The target was uS10, a protein of the small ribosomal subunit, from Fusobacterium nucleatum subsp. nucleatum. The site covered a helix, loop and strand near its C-terminus, plus neighbouring residues from earlier in the chain, and the binder was an antibody Fv. All structures here were computed, and the verdicts came from predictions of the interface, not measured affinities.

Target sequence: MASNKLRIYLKAYDHTLLDESAKRIAESAKKSGAIVAGPMPLPTKIRKYTVLRSVHVNKDSREQFEMRVHRRMIELVNSTDKAISSLTSVHLPAGVGIEIKQV

Starting Fv: VH: QVQLQQSGPRLVRPSQTLSLTCAISGDSISTTRAAWSWIRQSPSRGLEWLGRTNFKNPLQNKYAVSVESRITVNPDTSRNQFTLQLNSVTPEDTALYYCAREVVKKILSGYFDYWGQGTLVTVSS VL: QSALTQPASVSGSPGQSITISCTGTSSDVGSGLPIHWYQQHPDKAPKVLLYENSKRASGVSSRFSGSKSGNTASLTISGLQAEDQADYHCQSLTLNTRVVFGGGTKLTVL

In silico complex, binder last:
């Protein structure tokens, strides 16, 4: 089988939930026979929001706050089709985003 | 039983914004077990998924590449509904539009178990 | 644009078995990703028939079965009946969580 790499990107606002989810995904991929690197941290992204205060709306009552999006990456080599199939049985908890890229 | 009821205009002029609403009964838009999607159908393109909103897991929100610069899908928890806004429409956006519940319990395994009745939208001057 | 390829049409006589294929054609749709199937009668919304390759949705006859081998999923209808005449769509997610549908297959019951 050709040795293609997959990268699994996980993101969450809650870093504890993120690390728990990353561990489960890595373990599932290992059980399928894939060679697993990580989970490894990636730079945190900051998302900014502007909201109006609810009671008395005027321009001076606007607020801005930041949300930190924590990220982890898991790299898979070999048996990637079996690893993907294994992952489709894993429940992704609310608050965790996933994306997979073929390298 | 889950039911999805669609509403919105059936004729939209080019360059305007297409807006559709999907009201949910028998389920909550904020459930952790589902996301909520818009899908359209035309003879030339068949079924085409447009985008998803997932209220409890917004990091899984995603839009189809073909429309991602023009589309917004928004939840409205107070009315238990979600909306489609598609900006700058052209005649190529003429299609039968569906809302659907997307089952998202398992990673990369989403499917659509309940669909709205469909709204035929014509984009024409 | 579709990464899932279906035949345009399939036909069969009442009582026969027919199979509709759905083949992934790009790296965007990995062979490990599940395929789901929908039936659509004229002027009606699609209805889920099978999910996760082979699981039947509630109320779906056991005449409908599904399988997947490699990049190809198959929907099989045994004991073909006139009411089975409809369009059939396969669907999957891509690795980046977007959704793709096959082009659809028109089933004609002769």
């Amino acid at each position: 089988m050709a040795s293609n790499k997959l990268r699994i990107y996980l993101k969450a606002y809650d870093h504890t939930l993120l690390d728990e989810s990353a561990k489960r995904i890595a373990e599932s991929a290992k059980k399928s026979g894939a060679i697993v690197a990580g989970p490894m941290p990636l730079p945190t992204k900051i998302r900014k929001y502007t909201v109006l205060r609810s009671v008395h709306v005027n321009k001076d009552s606007r607020e801005q706050f930041e949300m930190r999006v924590h990220r982890r990456m898991i790299e898979l080599v070999n048996s990637t089709d079996k690893a993907i199939s294994s992952l489709t049985s894993v429940h992704l908890p609310a608050g965790v985003g996933i994306e997979i890229k073929q390298v | 039983q889950v039911q999805l009821q669609q509403s919105g205009p059936r004729l939209v002029r080019p360059s305007q914004t297409l807006s559709l609403t999907c009201a949910i009964s028998g389920d909550s838009i904020s459930t952790t077990r589902a996301a909520w999607s818009w899908i359209r159908q035309s003879p030339s393109r068949g079924l085409e998924w447009l985008g998803r909103t997932n209220f409890k897991n917004p990091l899984q929100n995603k839009y189809a590449v073909s429309v991602e610069s023009r589309i917004t899908v928004n939840p409205d928890t107070s009315r238990n509904q979600f909306t489609l806004q598609l900006n700058s429409v052209t005649p190529e956006d003429t299609a039968l539009y569906y809302c659907a519940r997307e089952v998202v319990k398992k990673i990369l395994s989403g499917y659509f178990d309940y669909w709205g009745q469909g709204t035929l939208v014509t984009v024409s001057s | 644009q579709s990464a899932l390829t279906q035949p345009a049409s399939v036909s069969g006589s009442p009582g026969q078995s027919i199979t509709i294929s759905c083949t992934g054609t790009s790296s965007d749709v990995g062979s490990g990703l599940p395929i789901h199937w929908y039936q659509q009668h004229p002027d009606k919304a699609p209805k889920v028939l099978l999910y996760e390759n082979s699981k039947r949705a509630s109320g779906v006859s056991s005449r409908f079965s599904g399988s997947k081998s490699g990049n190809t999923a198959s929907l099989t209808i045994s004991g073909l009946q006139a009411e089975d005449q409809a369009d059939y769509h396969c669907q999957s997610l891509t690795l980046n969580t977007r959704v793709v549908f096959g082009g659809g297959t028109k089933l004609t019951v002769l």

Numbering is sequential along each chain. Binder residues are marked heavy or light; the rest belong to the target.

## Mutant 1

Swapping in heavy A34Y + K105P + K106R + light P34K left predicted binding about the same. In CDR-H3, heavy R106 settled against target T88, S89 and V90, but heavy P105 kept only a backbone hydrogen bond to H91, and heavy S109 lost its bond to T88. Gains and losses may have cancelled, and the starting design remained the current lead.

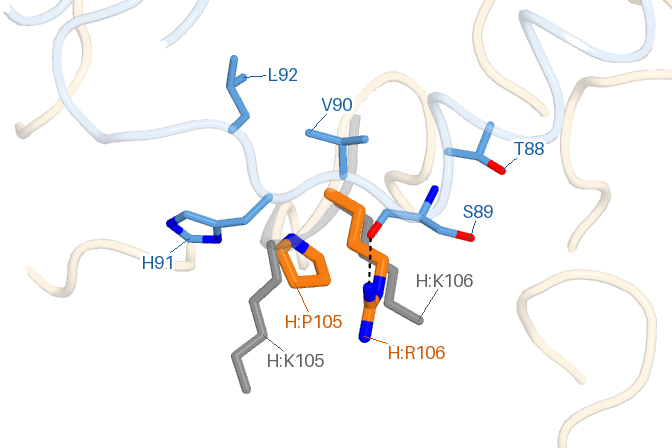
Heavy K106R and K105P beside target T88 to L92, with old side chains gray, new ones orange and target residues blue. Here and below, any dashes link polar atoms that lie close in one sampled model; the text follows the consensus of the predictions, so the two can differ.

## Mutant 2

The short version for heavy L59M + Q60E + K105T + L108Q: far worse predicted binding. The complex could not be modelled reliably, so there were no new contacts to inspect. Putting polar glutamine where heavy L108 had covered hydrophobic I100 was one plausible problem, but nothing isolated it.

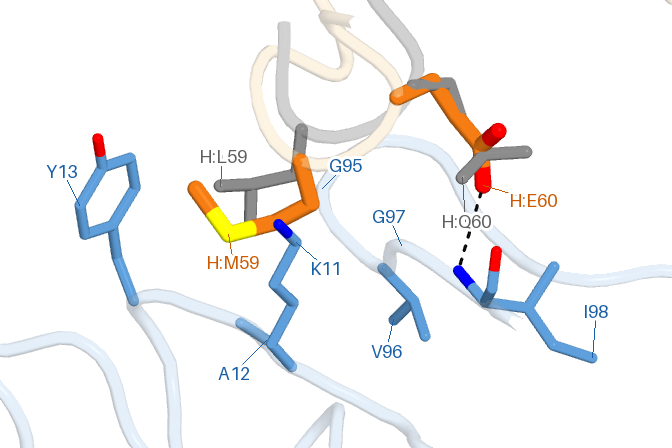
Heavy L59M and Q60E near target K11 to Y13 and G95 to I98.

## Mutant 3

Put simply, heavy L59V + light L95V made the modelled grip slightly looser. In CDR-H2, heavy L59 had rested on K11, A12 and Y13, whereas the shorter valine only grazed K11. In CDR-L3, light V95 traded I84 and I100, including a backbone hydrogen bond, for L6 and Q102.

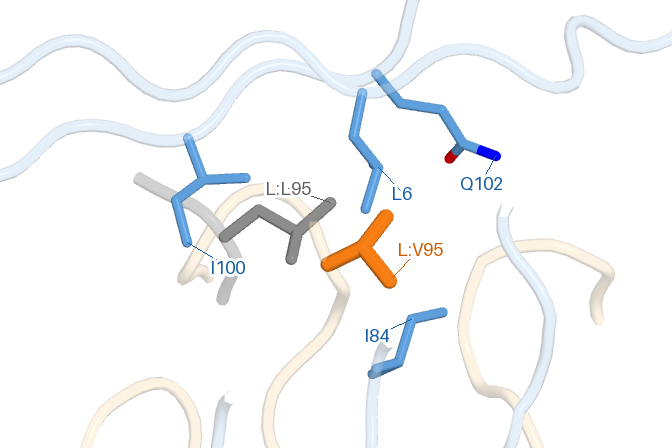
Light L95V among target L6, I84, I100 and Q102.

## Mutant 4

Quick pass on heavy K105L + light L95A: it seemed to hurt predicted binding badly. Heavy L105 preserved the H91 contacts. Light A95 kept its backbone bond but stopped packing against I84 and I100, suggesting alanine was too small for this hydrophobic patch. The salt bridge from heavy K62 to target E99 also disappeared.

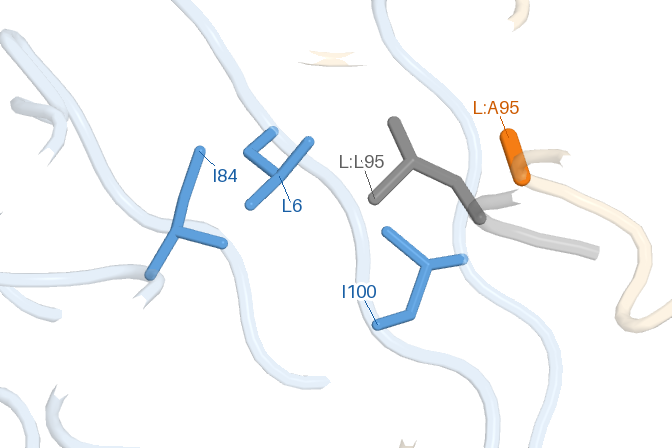
Light L95A beside target L6, I84 and I100.

## Mutant 5

Swapping in heavy R33G + light P34A gave an equally good predicted binder. Heavy position 33 had no stable contact either way. Light A34 largely let go of T88, while heavy K106 moved against T88 and S89, perhaps compensating.

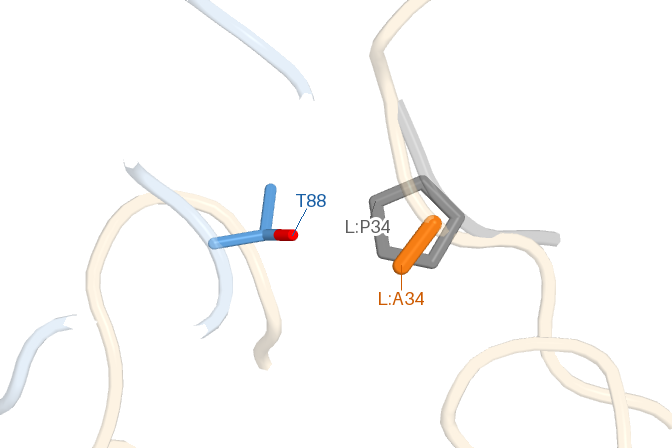
Light P34A next to target T88.

## Mutant 6

The short version for light L95Y: slightly better predicted binding. Tyrosine retained leucine's packing against I84 and I100 and its backbone bond to I100, and also reached L6. The larger ring probably covered more hydrophobic surface. This became the current lead.

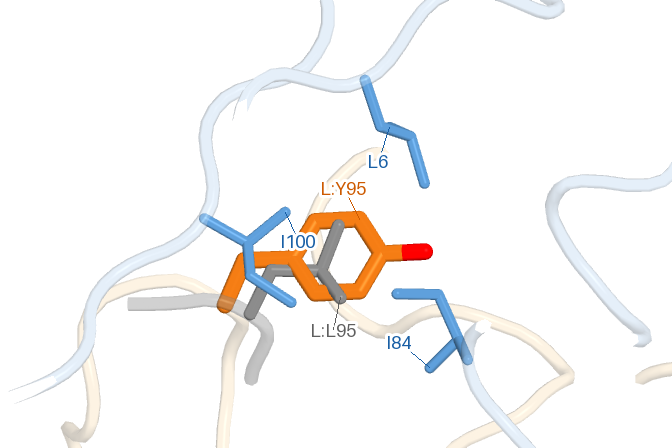
Light L95Y with target L6, I84 and I100.

## Mutant 7

Put simply, heavy N57Y was predicted to make the Fv stick less tightly. Asparagine had hydrogen-bonded to the V96 backbone, while tyrosine merely lay against A94 and G95. Nearby heavy Q60 lost both G97 and its bond to the I98 backbone, so the ring may have displaced CDR-H2.

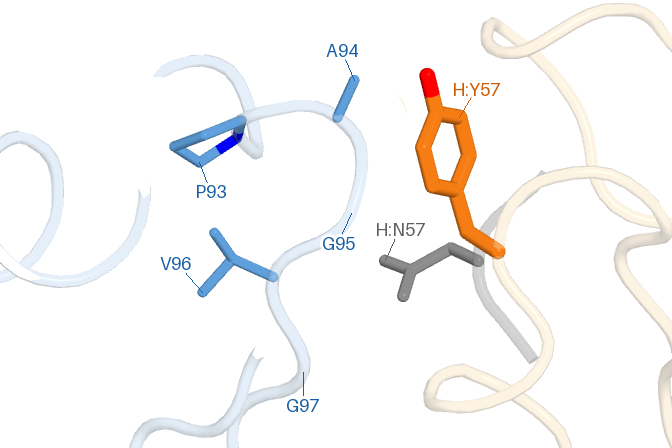
Heavy N57Y along target P93 to G97.

## Mutant 8

Quick pass on heavy F55L + V103N + light L93N + Y95L: it seemed binding-neutral in the model. The first three positions had no lasting target contact before or after. Restoring light L95 gave up L6, and light S31 lost its bond to D81. The contacts did not explain why these losses cost so little.

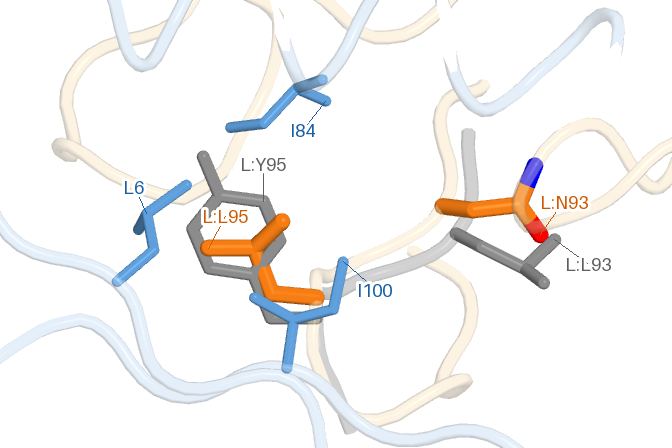
Light Y95L and L93N with target L6, I84 and I100.

## Mutant 9

Swapping in heavy K106M left expected affinity about level. Methionine kept S89 but dropped T88, suggesting that lysine's charge mattered little here. The current lead still carried only light L95Y.

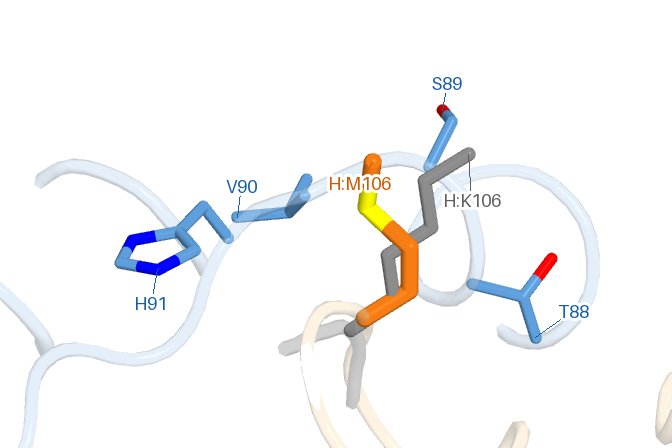
Heavy K106M beside target T88 to H91.

## Mutant 10

The short version for heavy L59V + light G30R: much worse computed binding. Light R30, in CDR-L1, gained a hydrogen bond to Q102. Heavy V59, however, left A12 and Y13 for V96, and heavy N57 and Q60 lost their bonds to the target backbone, which probably outweighed that gain.

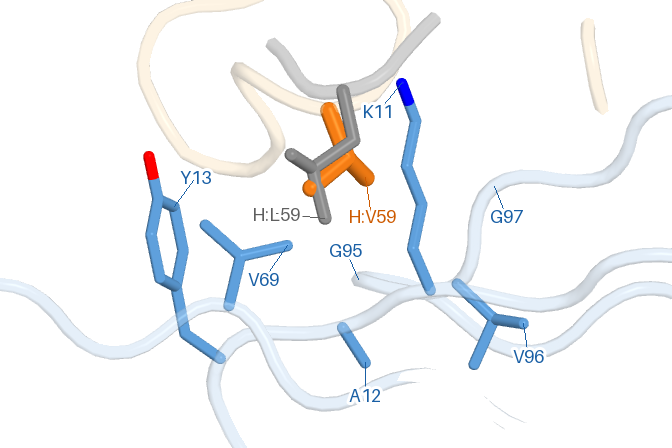
Heavy L59V near target K11 to Y13 and V96.

## Mutant 11

Put simply, heavy T32V + L108W made the predicted hold far weaker. Heavy V32 lost threonine's contact with A94. Heavy W108 spread beyond I100 onto I84, L87 and I98. The extra contacts did not explain the drop, though tryptophan may have been too bulky between the helix and strand.

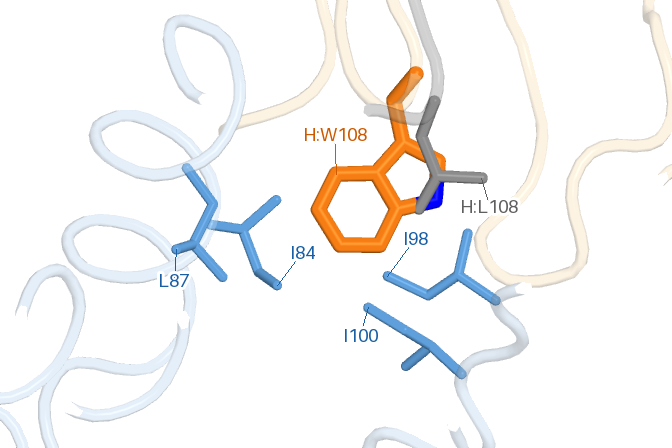
Heavy L108W among target I84, L87, I98 and I100.

## Mutant 12

Quick pass on heavy T32G + L59F + K106R + light G32A: predicted binding hardly moved. Heavy F59 added V69, G95 and G97, heavy R106 hydrogen-bonded to T88, and light A32 nestled against D81 and I84. Possibly offsetting this, heavy G32 lost A94 and heavy N57 lost its bond to V96.

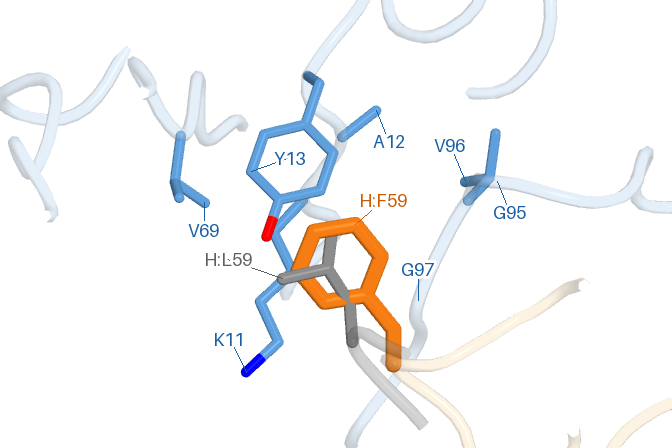
Heavy L59F with target K11 to Y13, V69 and G95 to G97.

## Mutant 13

Swapping in heavy K56G + L59F + Q60Y + light G32A produced a far weaker predicted binder. Heavy Y60 bonded to the backbone of G95 in place of I98. Since heavy L59F and light G32A had been tolerated in mutant 12, suspicion fell on that switch or on extra loop flexibility from heavy G56.

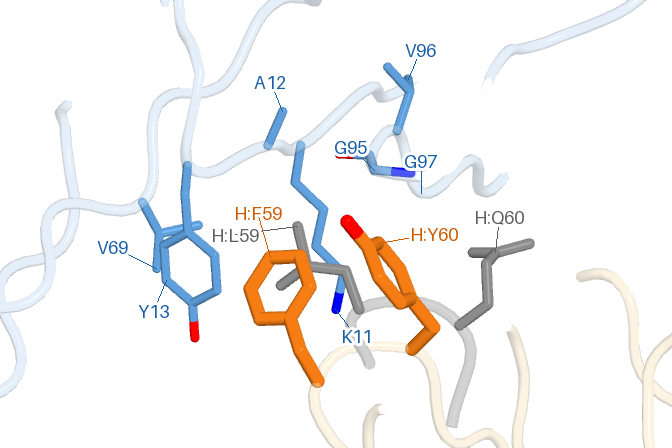
Heavy L59F and Q60Y near target K11 to Y13 and G95 to G97.

## Mutant 14

The short version for heavy L59W: worse expected binding. Tryptophan left A12, reached V69 and G95 to G97, and hydrogen-bonded to G95. Heavy N57 and Q60 lost contacts along that stretch, suggesting crowding. Mutant 12 had tolerated the same losses with a smaller ring, so they were at most a partial explanation.

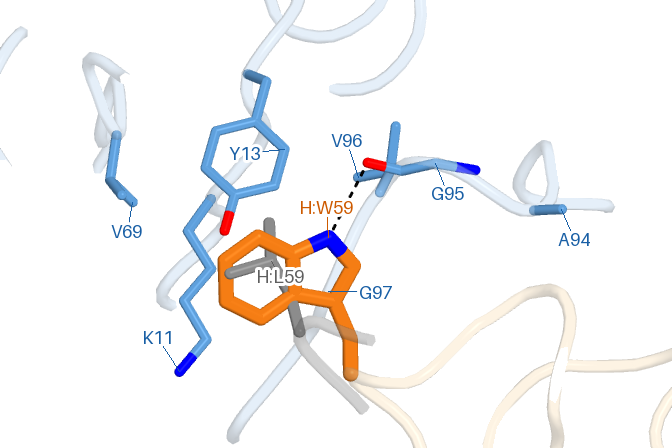
Heavy L59W among target K11, Y13, V69 and A94 to G97.

## Mutant 15

Put simply, heavy L59V + light N96T made the Fv stick much less tightly in the model. Heavy V59 exchanged A12 for R47, and light T96 lost E99. As in mutant 10, heavy N57 and Q60 gave up their bonds to V96 and I98, hinting at a shifted CDR-H2.

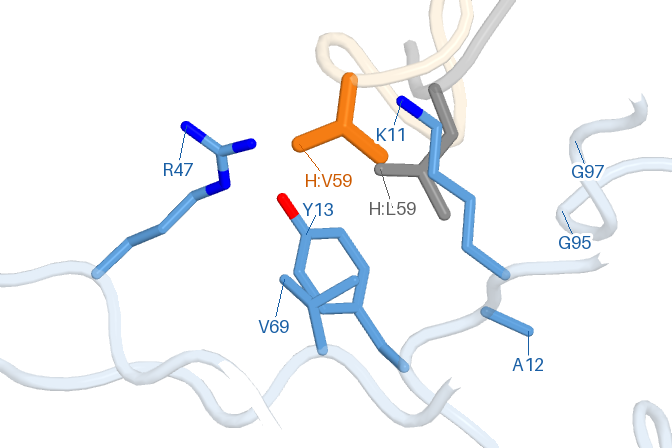
Heavy L59V beside target K11 to Y13 and R47.

## Mutant 16

Quick pass on heavy T32G + L59V + light G30R + Y95V: it seemed to help predicted binding, and became the current lead. Where glycine had offered nothing, light R30 hydrogen-bonded to S79 and formed a salt bridge with acidic D81. Light V95 kept L6 and traded I84 and I100 for Q102. Heavy V59 nearly withdrew, while heavy P58 took up K11, Y13 and V69. Two of these mutations had fared badly in mutant 10, so the gain apparently depended on the combination.

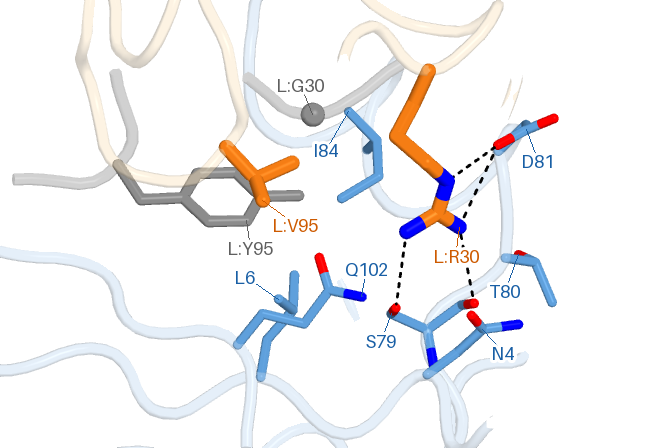
Light Y95V and G30R with target L6, S79, D81, I84 and Q102.

## Mutant 17

Swapping in the reversion heavy G32T left a weaker predicted binder. Threonine regained A94, but heavy P58 lost Y13 and V69, and heavy K62 lost its salt bridge. This isolated a benefit of glycine in this background, perhaps because a smaller CDR-H1 residue let CDR-H2 settle. Heavy G32 stayed.

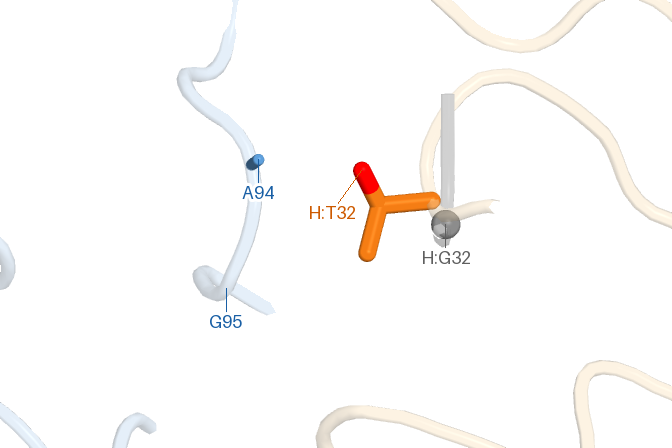
Heavy G32T next to target A94 and G95.

## Mutant 18

The short version for heavy R33G + light N96T: slightly better computed binding, and both were kept. Before and after, heavy position 33 only brushed A94, and light position 96 skimmed I100 to Q102. The salt bridge from heavy K62 to target E99 was lost, so the contacts did not explain the gain.

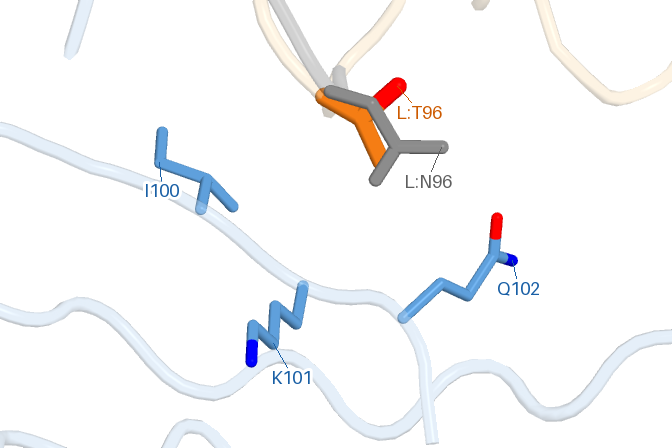
Light N96T beside target I100, K101 and Q102.

## What this target wanted

Mutant 18 was the best overall, with far better predicted binding than the start. It carried heavy T32G + R33G + L59V + light G30R + L95V + N96T.

Final Fv: VH: QVQLQQSGPRLVRPSQTLSLTCAISGDSISTGGAAWSWIRQSPSRGLEWLGRTNFKNPVQNKYAVSVESRITVNPDTSRNQFTLQLNSVTPEDTALYYCAREVVKKILSGYFDYWGQGTLVTVSS VL: QSALTQPASVSGSPGQSITISCTGTSSDVRSGLPIHWYQQHPDKAPKVLLYENSKRASGVSSRFSGSKSGNTASLTISGLQAEDQADYHCQSLTVTTRVVFGGGTKLTVL

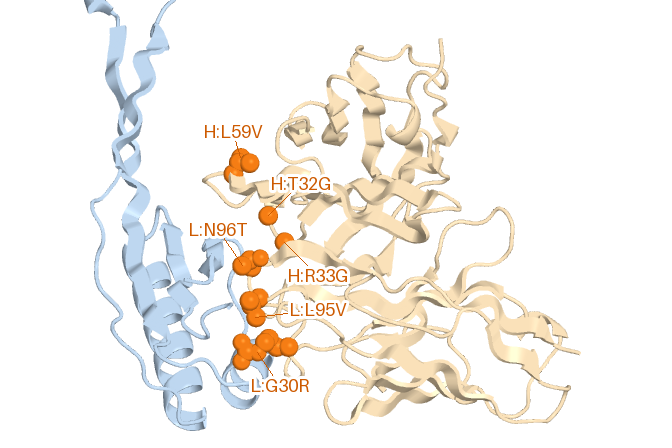
The final complex, with the target pale blue, the binder pale orange and side chains changed from the start as orange spheres.

The predictions favored keeping an aliphatic CDR-H3 core. Heavy I107 lay against I25, V90, L92 and I98 with a backbone bond to V90, and heavy L108 covered I100. Along the helix, they favored nonpolar light L33 and P34 on I84 and T88, with light R30 and S31 as polar partners for D81. Light position 95 seemed to need enough side chain to pack: leucine or tyrosine served, as did valine in the final combination.

In CDR-H2, the favored arrangement had heavy Q60 bonding to the I98 backbone, heavy K56 to the P93 and V96 backbones, and heavy P58 resting on K11, Y13 and V69, apparently helped by glycine at heavy 32.

The predictions disfavored heavy N57Y and L59W individually, and combinations containing heavy Q60E, Q60Y, L108Q, L108W or light L95A. Heavy L59V fared very poorly when light V95 was absent. Overall, they rewarded side chains that suited their neighbours more reliably than bulky ones that simply touched more of the target.